Designing a nanobody against Doc toxin

The target, Death on curing protein (Doc toxin) from Emcibacter sp.: MRWNVNLTKNGKKTLSAQLSYIHEQNPNGARRVAMAVALNLQQLAAFPKIGKKGRVAGTRELVIPGTPFIAIYRIKGRRVDVLRVLHSRQKWPR

The starting nanobody, numbered sequentially along the chain: QVQLQESGGGLVQAGGSLRLSCAASGSILNIFGVGWYRQAPGKEREFVAGIISDGSTKYADSVKGRFTISRDNAKNTVYLQMNSLKPEDTAVYYCAVDLGVGDLDSFRSRKGIFYWGQGTQVTVSS

The predicted pose of the binder on its target:
């Protein structure tokens, strides 16, 4: 069984902000992070519960290996909604 | 490491059609915006068409109505269908990934472009 992985508007916005910040200083690093994010989010299509239960009820958190980033996501039926991609030191939910 | 690979270029008579493909290993084309650009000899690289993850598209005025960008998420491939080709369409065509996820306007600025493909030649003869 496979789930449809989707980035919400805020998921896209937070990911884009992280990658743009890295890109200004280290374009090759930004490329590597983008690939790591894409690869690990794709795993949620087969294994949506691999992230830990999140700090916010009804969410899960997936650490992106080799990066300081965490994807915050929710499983809703056959859809996985990635709500945010945050640096591990950023506050969440506040 | 992921490479963008364009294919489908070639020589075609005016009025003809070509279909370009941009393929990548991995899911990067499903998550980020993807654009087609072209560069004719002696000219700067210009935007042709773009598509973002929600399926929204944008076209340069010079190709609107003749070119169609589409994406096949299962194949991790973006296509550019080029119809009614003109000699002015002669250029090297590049596929590019844009880190400005969800922002069609970022394609024209090119400031968010992170990956460029190697290019495929399209030559339209009269």
């Amino acid at each position: 069984m496979r789930w449809n992985v989707n980035l919400t508007k805020n998921g896209k916005k937070t990911l884009s902000a992280q990658l743009s910040y890295i890109h200004e200083q280290n374009p090759n690093g930004a490329r590597r992070v983008a690939m790591a994010v894409a690869l690990n989010l794709q795993q949620l299509a087969a294994f949506p519960k691999i992230g830990k239960k999140g700090r916010v009820a009804g969410t899960r958190e997936l650490v992106i290996p080799g990066t300081p980033f965490i994807a915050i996501y929710r499983i809703k039926g056959r859809r996985v909604d990635v709500l945010r991609v945050l640096h591990s030191r950023q506050k969440w939910p506040r | 490491q992921v490479q963008l690979q364009e294919s489908g270029g070639g020589l075609v008579q005016a009025g003809g059609s070509l279909r370009l493909s941009c393929a990548a290993s991995g899911s990067i084309l499903n998550i980020f915006g993807v654009g087609w650009y072209r560069q004719a000899p002696g000219k700067e690289r210009e935007f042709v068409a773009g598509i973002i993850s929600d399926g929204s598209t944008k076209y340069a005025d010079s190709v609107k109505g003749r070119f169609t960008i589409s994406r096949d998420n299962a194949k991790n491939t973006v296509y550019l269908q080029m119809n009614s080709l003109k000699p002015e369409d002669t250029a090297v065509y590049y596929c590019a990934v844009d880190l400005g996820v969800g922002d069609l306007d970022s394609f024209r600025s090119r400031k968010g472009i992170f990956y460029w493909g190697q290019g495929t030649q399209v030559t339209v003869s009269s």

All structures and effects on binding described here are computed predictions, not laboratory measurements.

What does S27H+G100A do to the starting nanobody? Predicted binding is essentially unchanged. In CDR1, H27 keeps serine's contact with target Q42 and adds a backbone hydrogen bond to it, while CDR3 position 100 only grazes target S16 either way. The added bond brings no evident gain, and the starting sequence remains the working design.

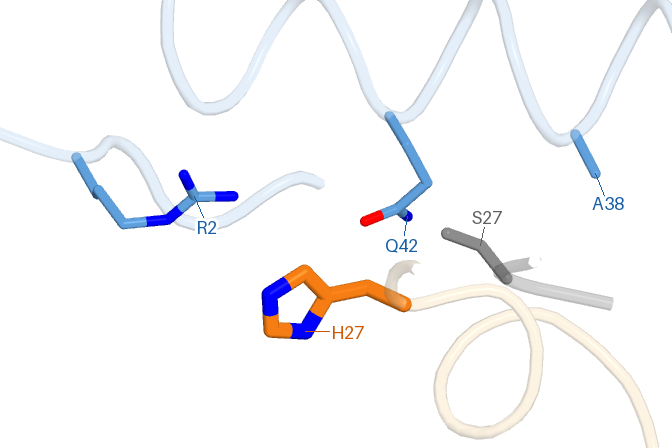
S27H near target A38 and Q42, with the old side chain gray, the new one orange and target residues blue. Dashes in these pictures mark polar contacts in a single prediction; only those that persist from model to model count as bonds in the text.

How does D54E+F114E fare? It is a poorer predicted binder, with no reliable placement on the target. D54 in CDR2 hardly reaches target K12, whereas F114 in CDR3 rests against target H23, A30 and R31. Trading that ring for a charge is the likelier cause.

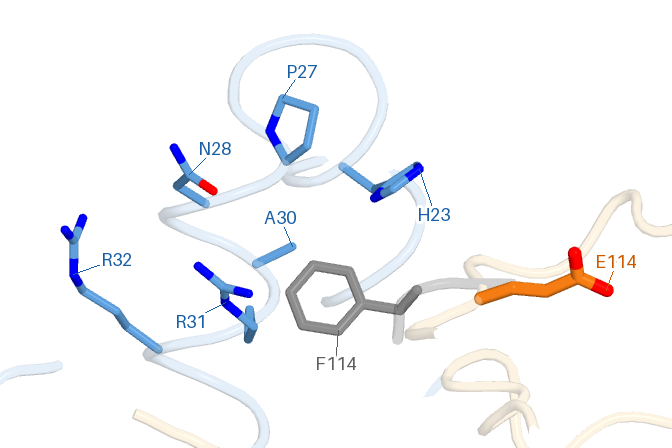
F114E, overlaid on the earlier pose, near target H23, A30 and R31.

What about D54E+I113L? Predicted binding stays about level, and neither mutation is kept. Before and after, binder positions 54 and 113 merely brush target K12 and H23, respectively. Tolerance of D54E here further implicates F114E in the previous loss.

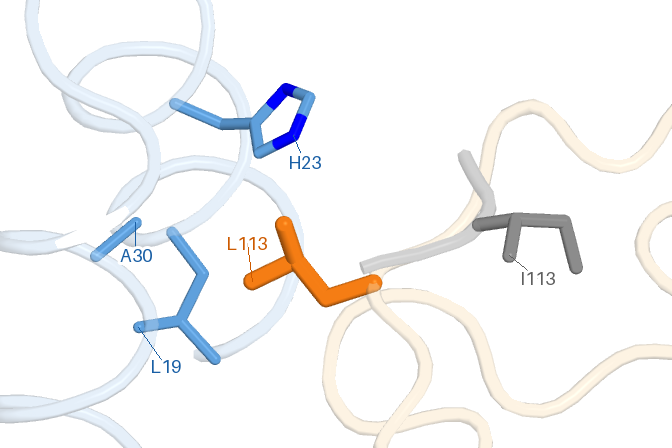
I113L beside target L19, H23 and A30.

What follows from I31G in CDR1? Predicted binding is reduced. I31 lies against target L7 and L41, and the glycine variant has no dependable pose. Removing the side chain probably leaves this hydrophobic patch uncovered and may loosen the loop.

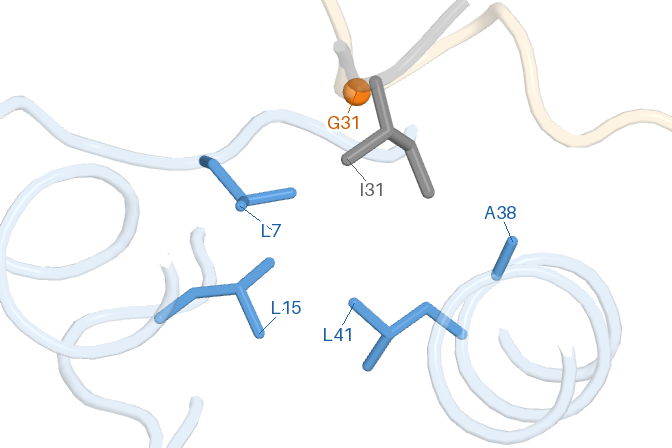
I31G, overlaid on the earlier pose, near target L7 and L41.

How does F32V+L99D compare? It is expected to be a weaker binder, and its pose is uncertain. F32 in CDR1 meets target L15 and A34, and L99 in CDR3 meets target L19 and A34. Shrinking one and charging the other plausibly both suit this nonpolar surface badly.

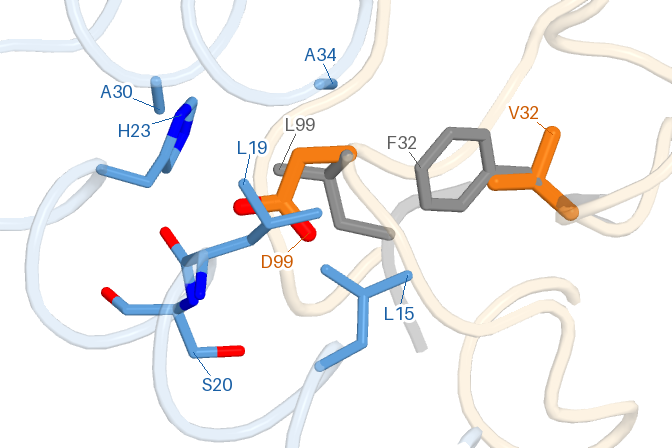
F32V+L99D, overlaid on the earlier pose, near target L15, L19 and A34.

What does G112R do in CDR3? The variant is a better predicted binder and becomes the working design. Glycine makes no consistent contact, while arginine reaches target S20 and forms a hydrogen bond, which may explain the gain.

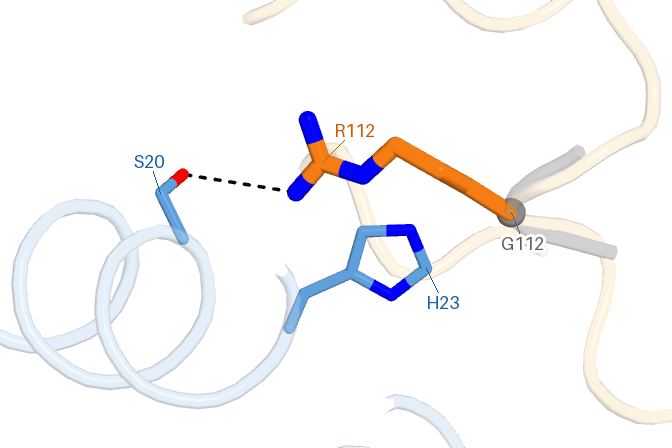
G112R near target S20 and H23, with the old binder overlaid on the new pose.

What happens with F32Y+L99Y? Predicted binding is greatly improved, and both mutations are carried forward. Y32 retains phenylalanine's contacts with target L19 and A34, also meets L15, and hydrogen-bonds to the A34 backbone. Where L99 only skims the surface, Y99 lies against target L19, H23, A30, R31 and A34 and hydrogen-bonds to H23. Each tyrosine seems to combine nonpolar coverage with a polar anchor, though this variant cannot divide the credit.

Elsewhere, binder R112 gains a salt bridge with target E24, and binder K111 a backbone hydrogen bond to target R31. Framework V2 moves from target M35 to L39, and binder V101 leaves target L15.

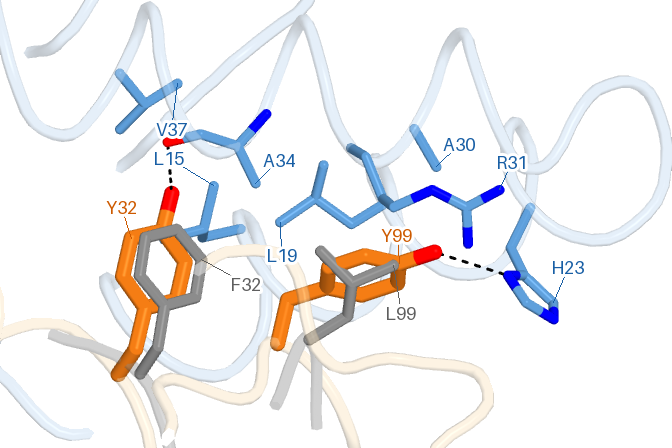
F32Y+L99Y among target L15, L19, H23, R31 and A34.

What is the effect of R112L? Predicted binding is sharply reduced. In the working design, R112 leans on and hydrogen-bonds to target H23 and pairs with E24. Leucine, whose side chain can make neither polar interaction, touches target S20 instead. The backbone hydrogen bonds from binder S53 to target K12 and binder K111 to target R31 also disappear.

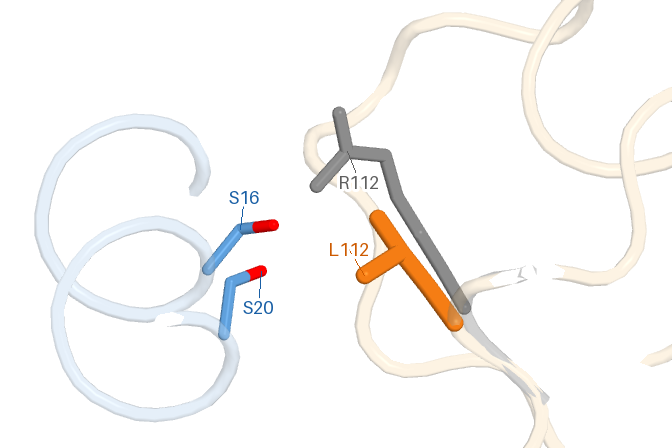
R112L near target S16 and S20, with the old binder overlaid on the new pose.

How does the reversion Y32F turn out? It is a much poorer predicted binder. Without the hydroxyl, the bond to the target A34 backbone is gone and the ring meets target L15 and A38. Binder Y99 also loses its packing against target H23, and binder R112 its salt bridge. The hydroxyl appears to keep the wider interface aligned.

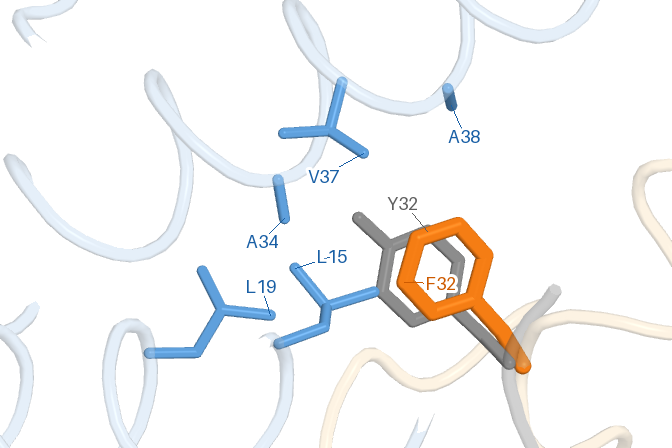
Y32F beside target L15, L19, A34 and A38.

What does F114L do? Predicted binding is reduced. Leucine touches target R31, A34 and M35 just as phenylalanine does, and even adds a backbone hydrogen bond to R31, so its own contacts do not explain the result. The cost may lie elsewhere, as binder V2, Y99 and K111 lose interactions with target L39, H23 and R31, respectively.

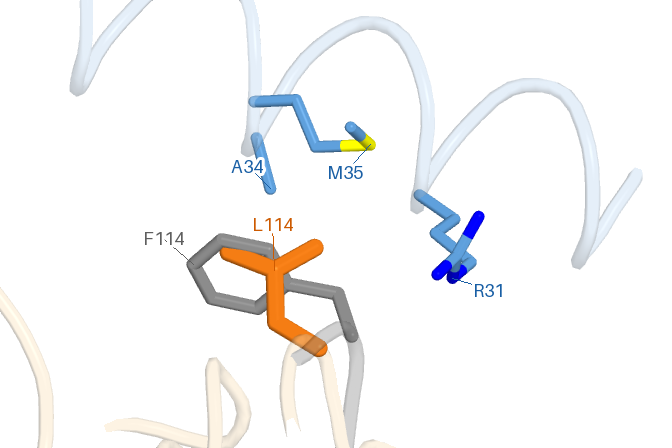
F114L against target R31, A34 and M35.

Where does S27V+Y99K lead? The variant is expected to be a far weaker binder and cannot be placed with confidence. Binder S27 scarcely contacts target V5, so suspicion falls on Y99K, which removes a well-seated ring and would put a positive charge near target R31.

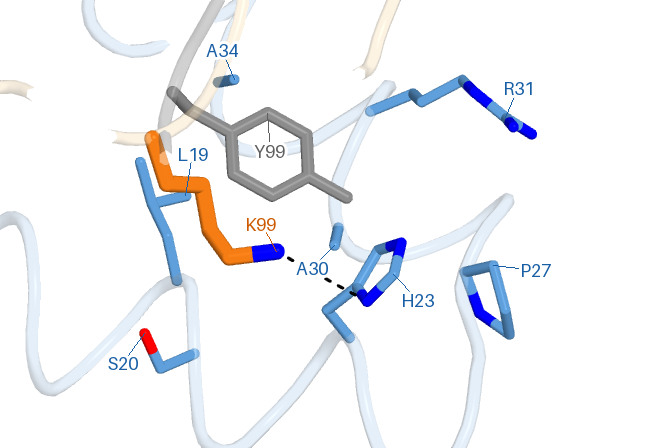
Y99K among target L19, H23, R31 and A34.

What comes of R110P in CDR3? It gives a poorer predicted binder. Neither residue makes lasting contact with the target, yet the salt bridge from binder R112 to target E24 is lost. Proline restricts the backbone and may act indirectly by reshaping the loop.

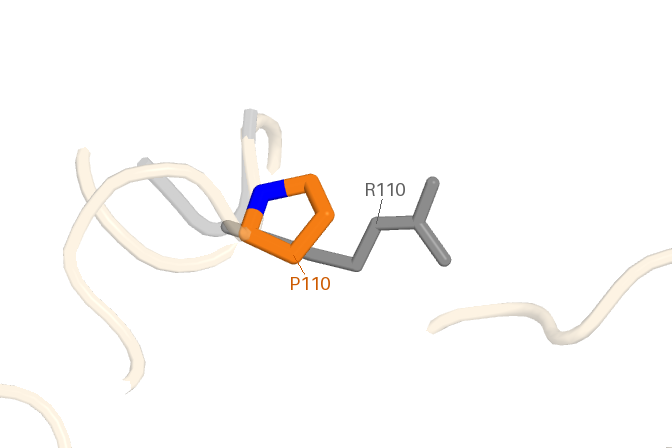
R110P, with no target residue close enough to draw.

How does Y99I+Y115R perform? Predicted binding is greatly reduced. I99 keeps only a contact with target H23, without the hydrogen bond. In the same loop, Y115 rests on target M35, which arginine hardly reaches. Binder R112's salt bridge and S53's backbone hydrogen bond go too. Either mutation could contribute, since both give up aromatic packing.

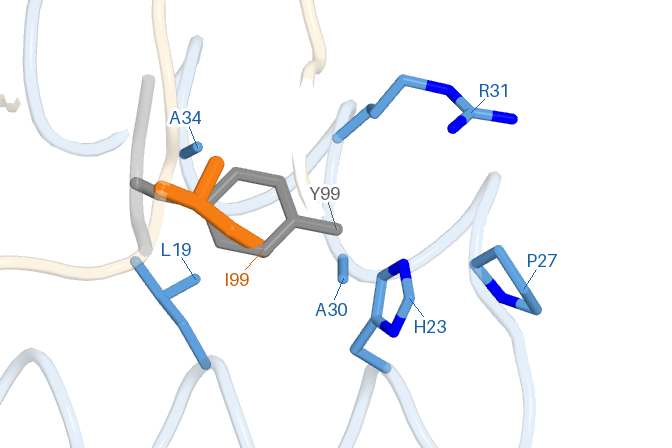
Y99I near target L19, H23, A30 and A34.

And I28V+Y32R? This is a much poorer predicted binder, with no trustworthy pose. Valine shortens a CDR1 side chain that meets target A38, and arginine would bring charge to the nonpolar target residues L15, L19 and A34. The latter looks more disruptive, but the effects are not separated.

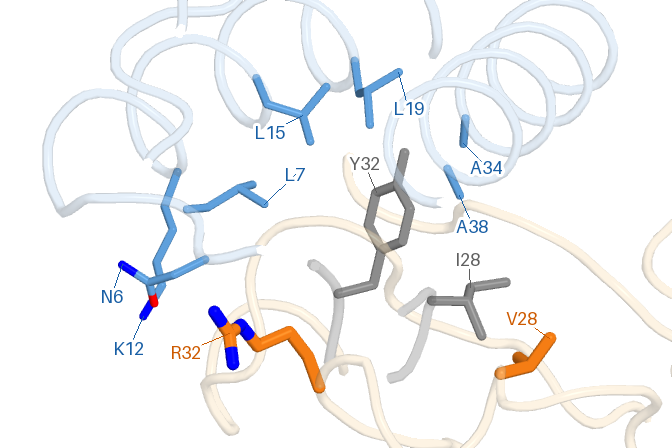
I28V+Y32R near target L15, L19, A34 and A38.

What results from Y99F, which removes just a hydroxyl? Predicted binding is strongly reduced. Phenylalanine keeps target L19 and H23 but loses A30, R31, A34 and the hydrogen bond to H23. Other contacts rearrange, and a new backbone hydrogen bond from binder K111 to target H23 does not compensate. The hydroxyl probably helps seat the whole ring.

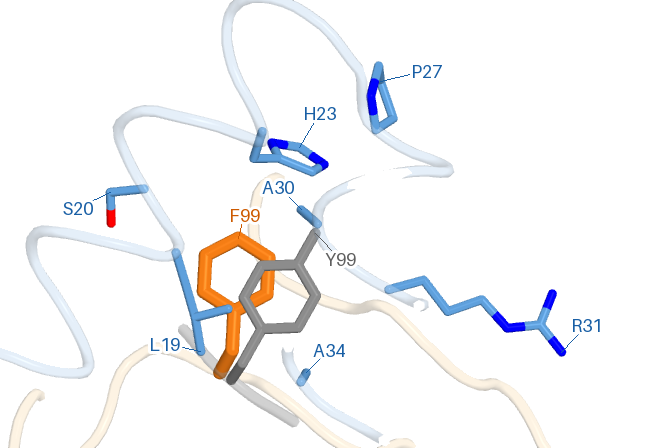
Y99F among target L19, H23, A30, R31 and A34.

How does I31F+Y115L fare? It is expected to be a stronger binder and becomes the working design. F31 keeps isoleucine's contacts with target L7 and L41 and extends to V5 and A38, while L115 rests on target M35 as tyrosine does. Fuller coverage of the hydrophobic patch is a plausible reason, consistent with I31G, although neither mutation is tested alone.

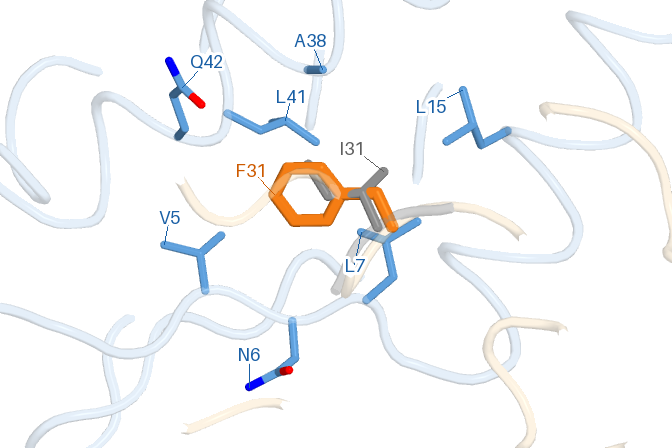
I31F beside target V5, L7, A38 and L41.

What does R112H+L115F do? Predicted binding is much reduced. Histidine, shorter and mostly neutral, gives up arginine's contact with target H23 and salt bridge with E24, and only grazes S20. F115 meets target R31 as well as M35, but the pose shifts and binder S53 leaves target K12. Given R112L, losing arginine is the likelier cause.

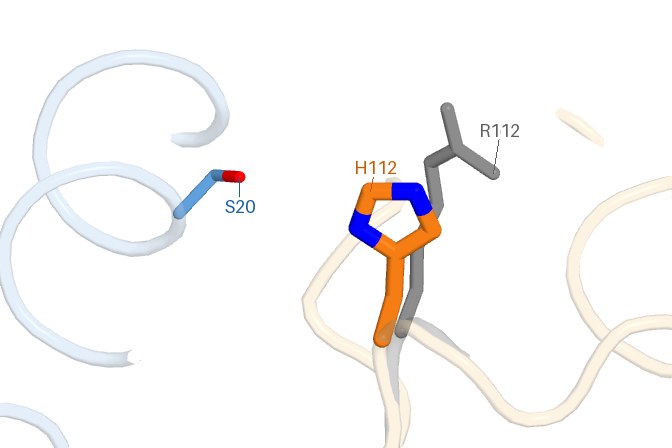
R112H near target S20, with the old binder overlaid on the new pose.

How does Y99H compare? It is a poorer predicted binder, so tyrosine stays. Histidine contacts target L19 and H23 but misses A30, R31, A34 and the hydrogen bond to H23, perhaps because it is shorter. Phenylalanine meets the same residues, so these contacts do not explain why the loss is milder here.

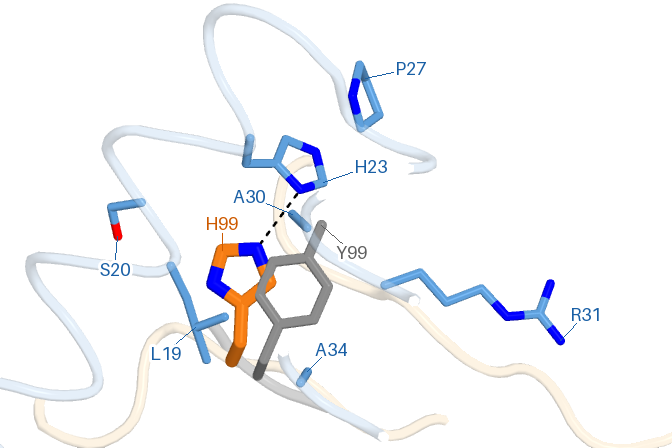
Y99H among target L19, H23, A30, R31 and A34.

The best design overall carries I31F+F32Y+L99Y+G112R+Y115L. It is a far better predicted binder than the start, with a confidently modelled interface.

Its sequence: QVQLQESGGGLVQAGGSLRLSCAASGSILNFYGVGWYRQAPGKEREFVAGIISDGSTKYADSVKGRFTISRDNAKNTVYLQMNSLKPEDTAVYYCAVDYGVGDLDSFRSRKRIFLWGQGTQVTVSS

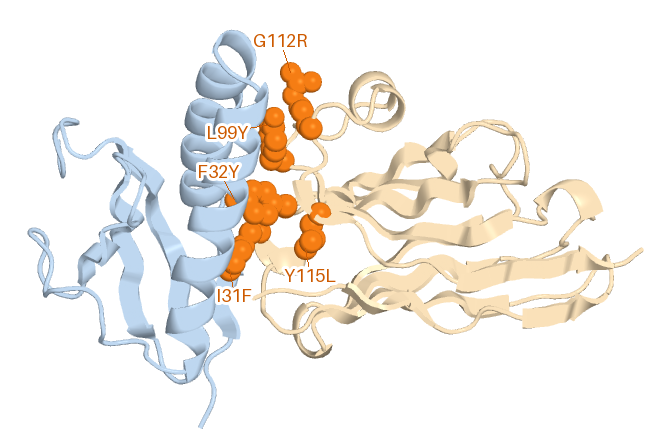
The final complex, with the target pale blue, the binder pale orange and side chains that differ from the start as orange spheres.

Against this target, the predictions favor tyrosines at binder positions 32 and 99. Their rings cover the helical surface around target L19 and A34, and they hydrogen-bond to the target's A34 backbone and H23, respectively. Even phenylalanine is a poor substitute at either position. The predictions also favor arginine at binder position 112, long and charged enough to pair with target E24.

Around this core, they favor hydrophobic side chains: binder F31 over target V5, L7, A38 and L41, binder F114 across target R31, A34 and M35, and binder L115 on target M35, though the gain from F31 and L115 is seen only jointly. They argue against glycine at binder position 31, proline at 110 and leucine at 112 or 114. With less certainty, because the mutations come in pairs, they also argue against charged side chains at binder positions 32, 99 and 114.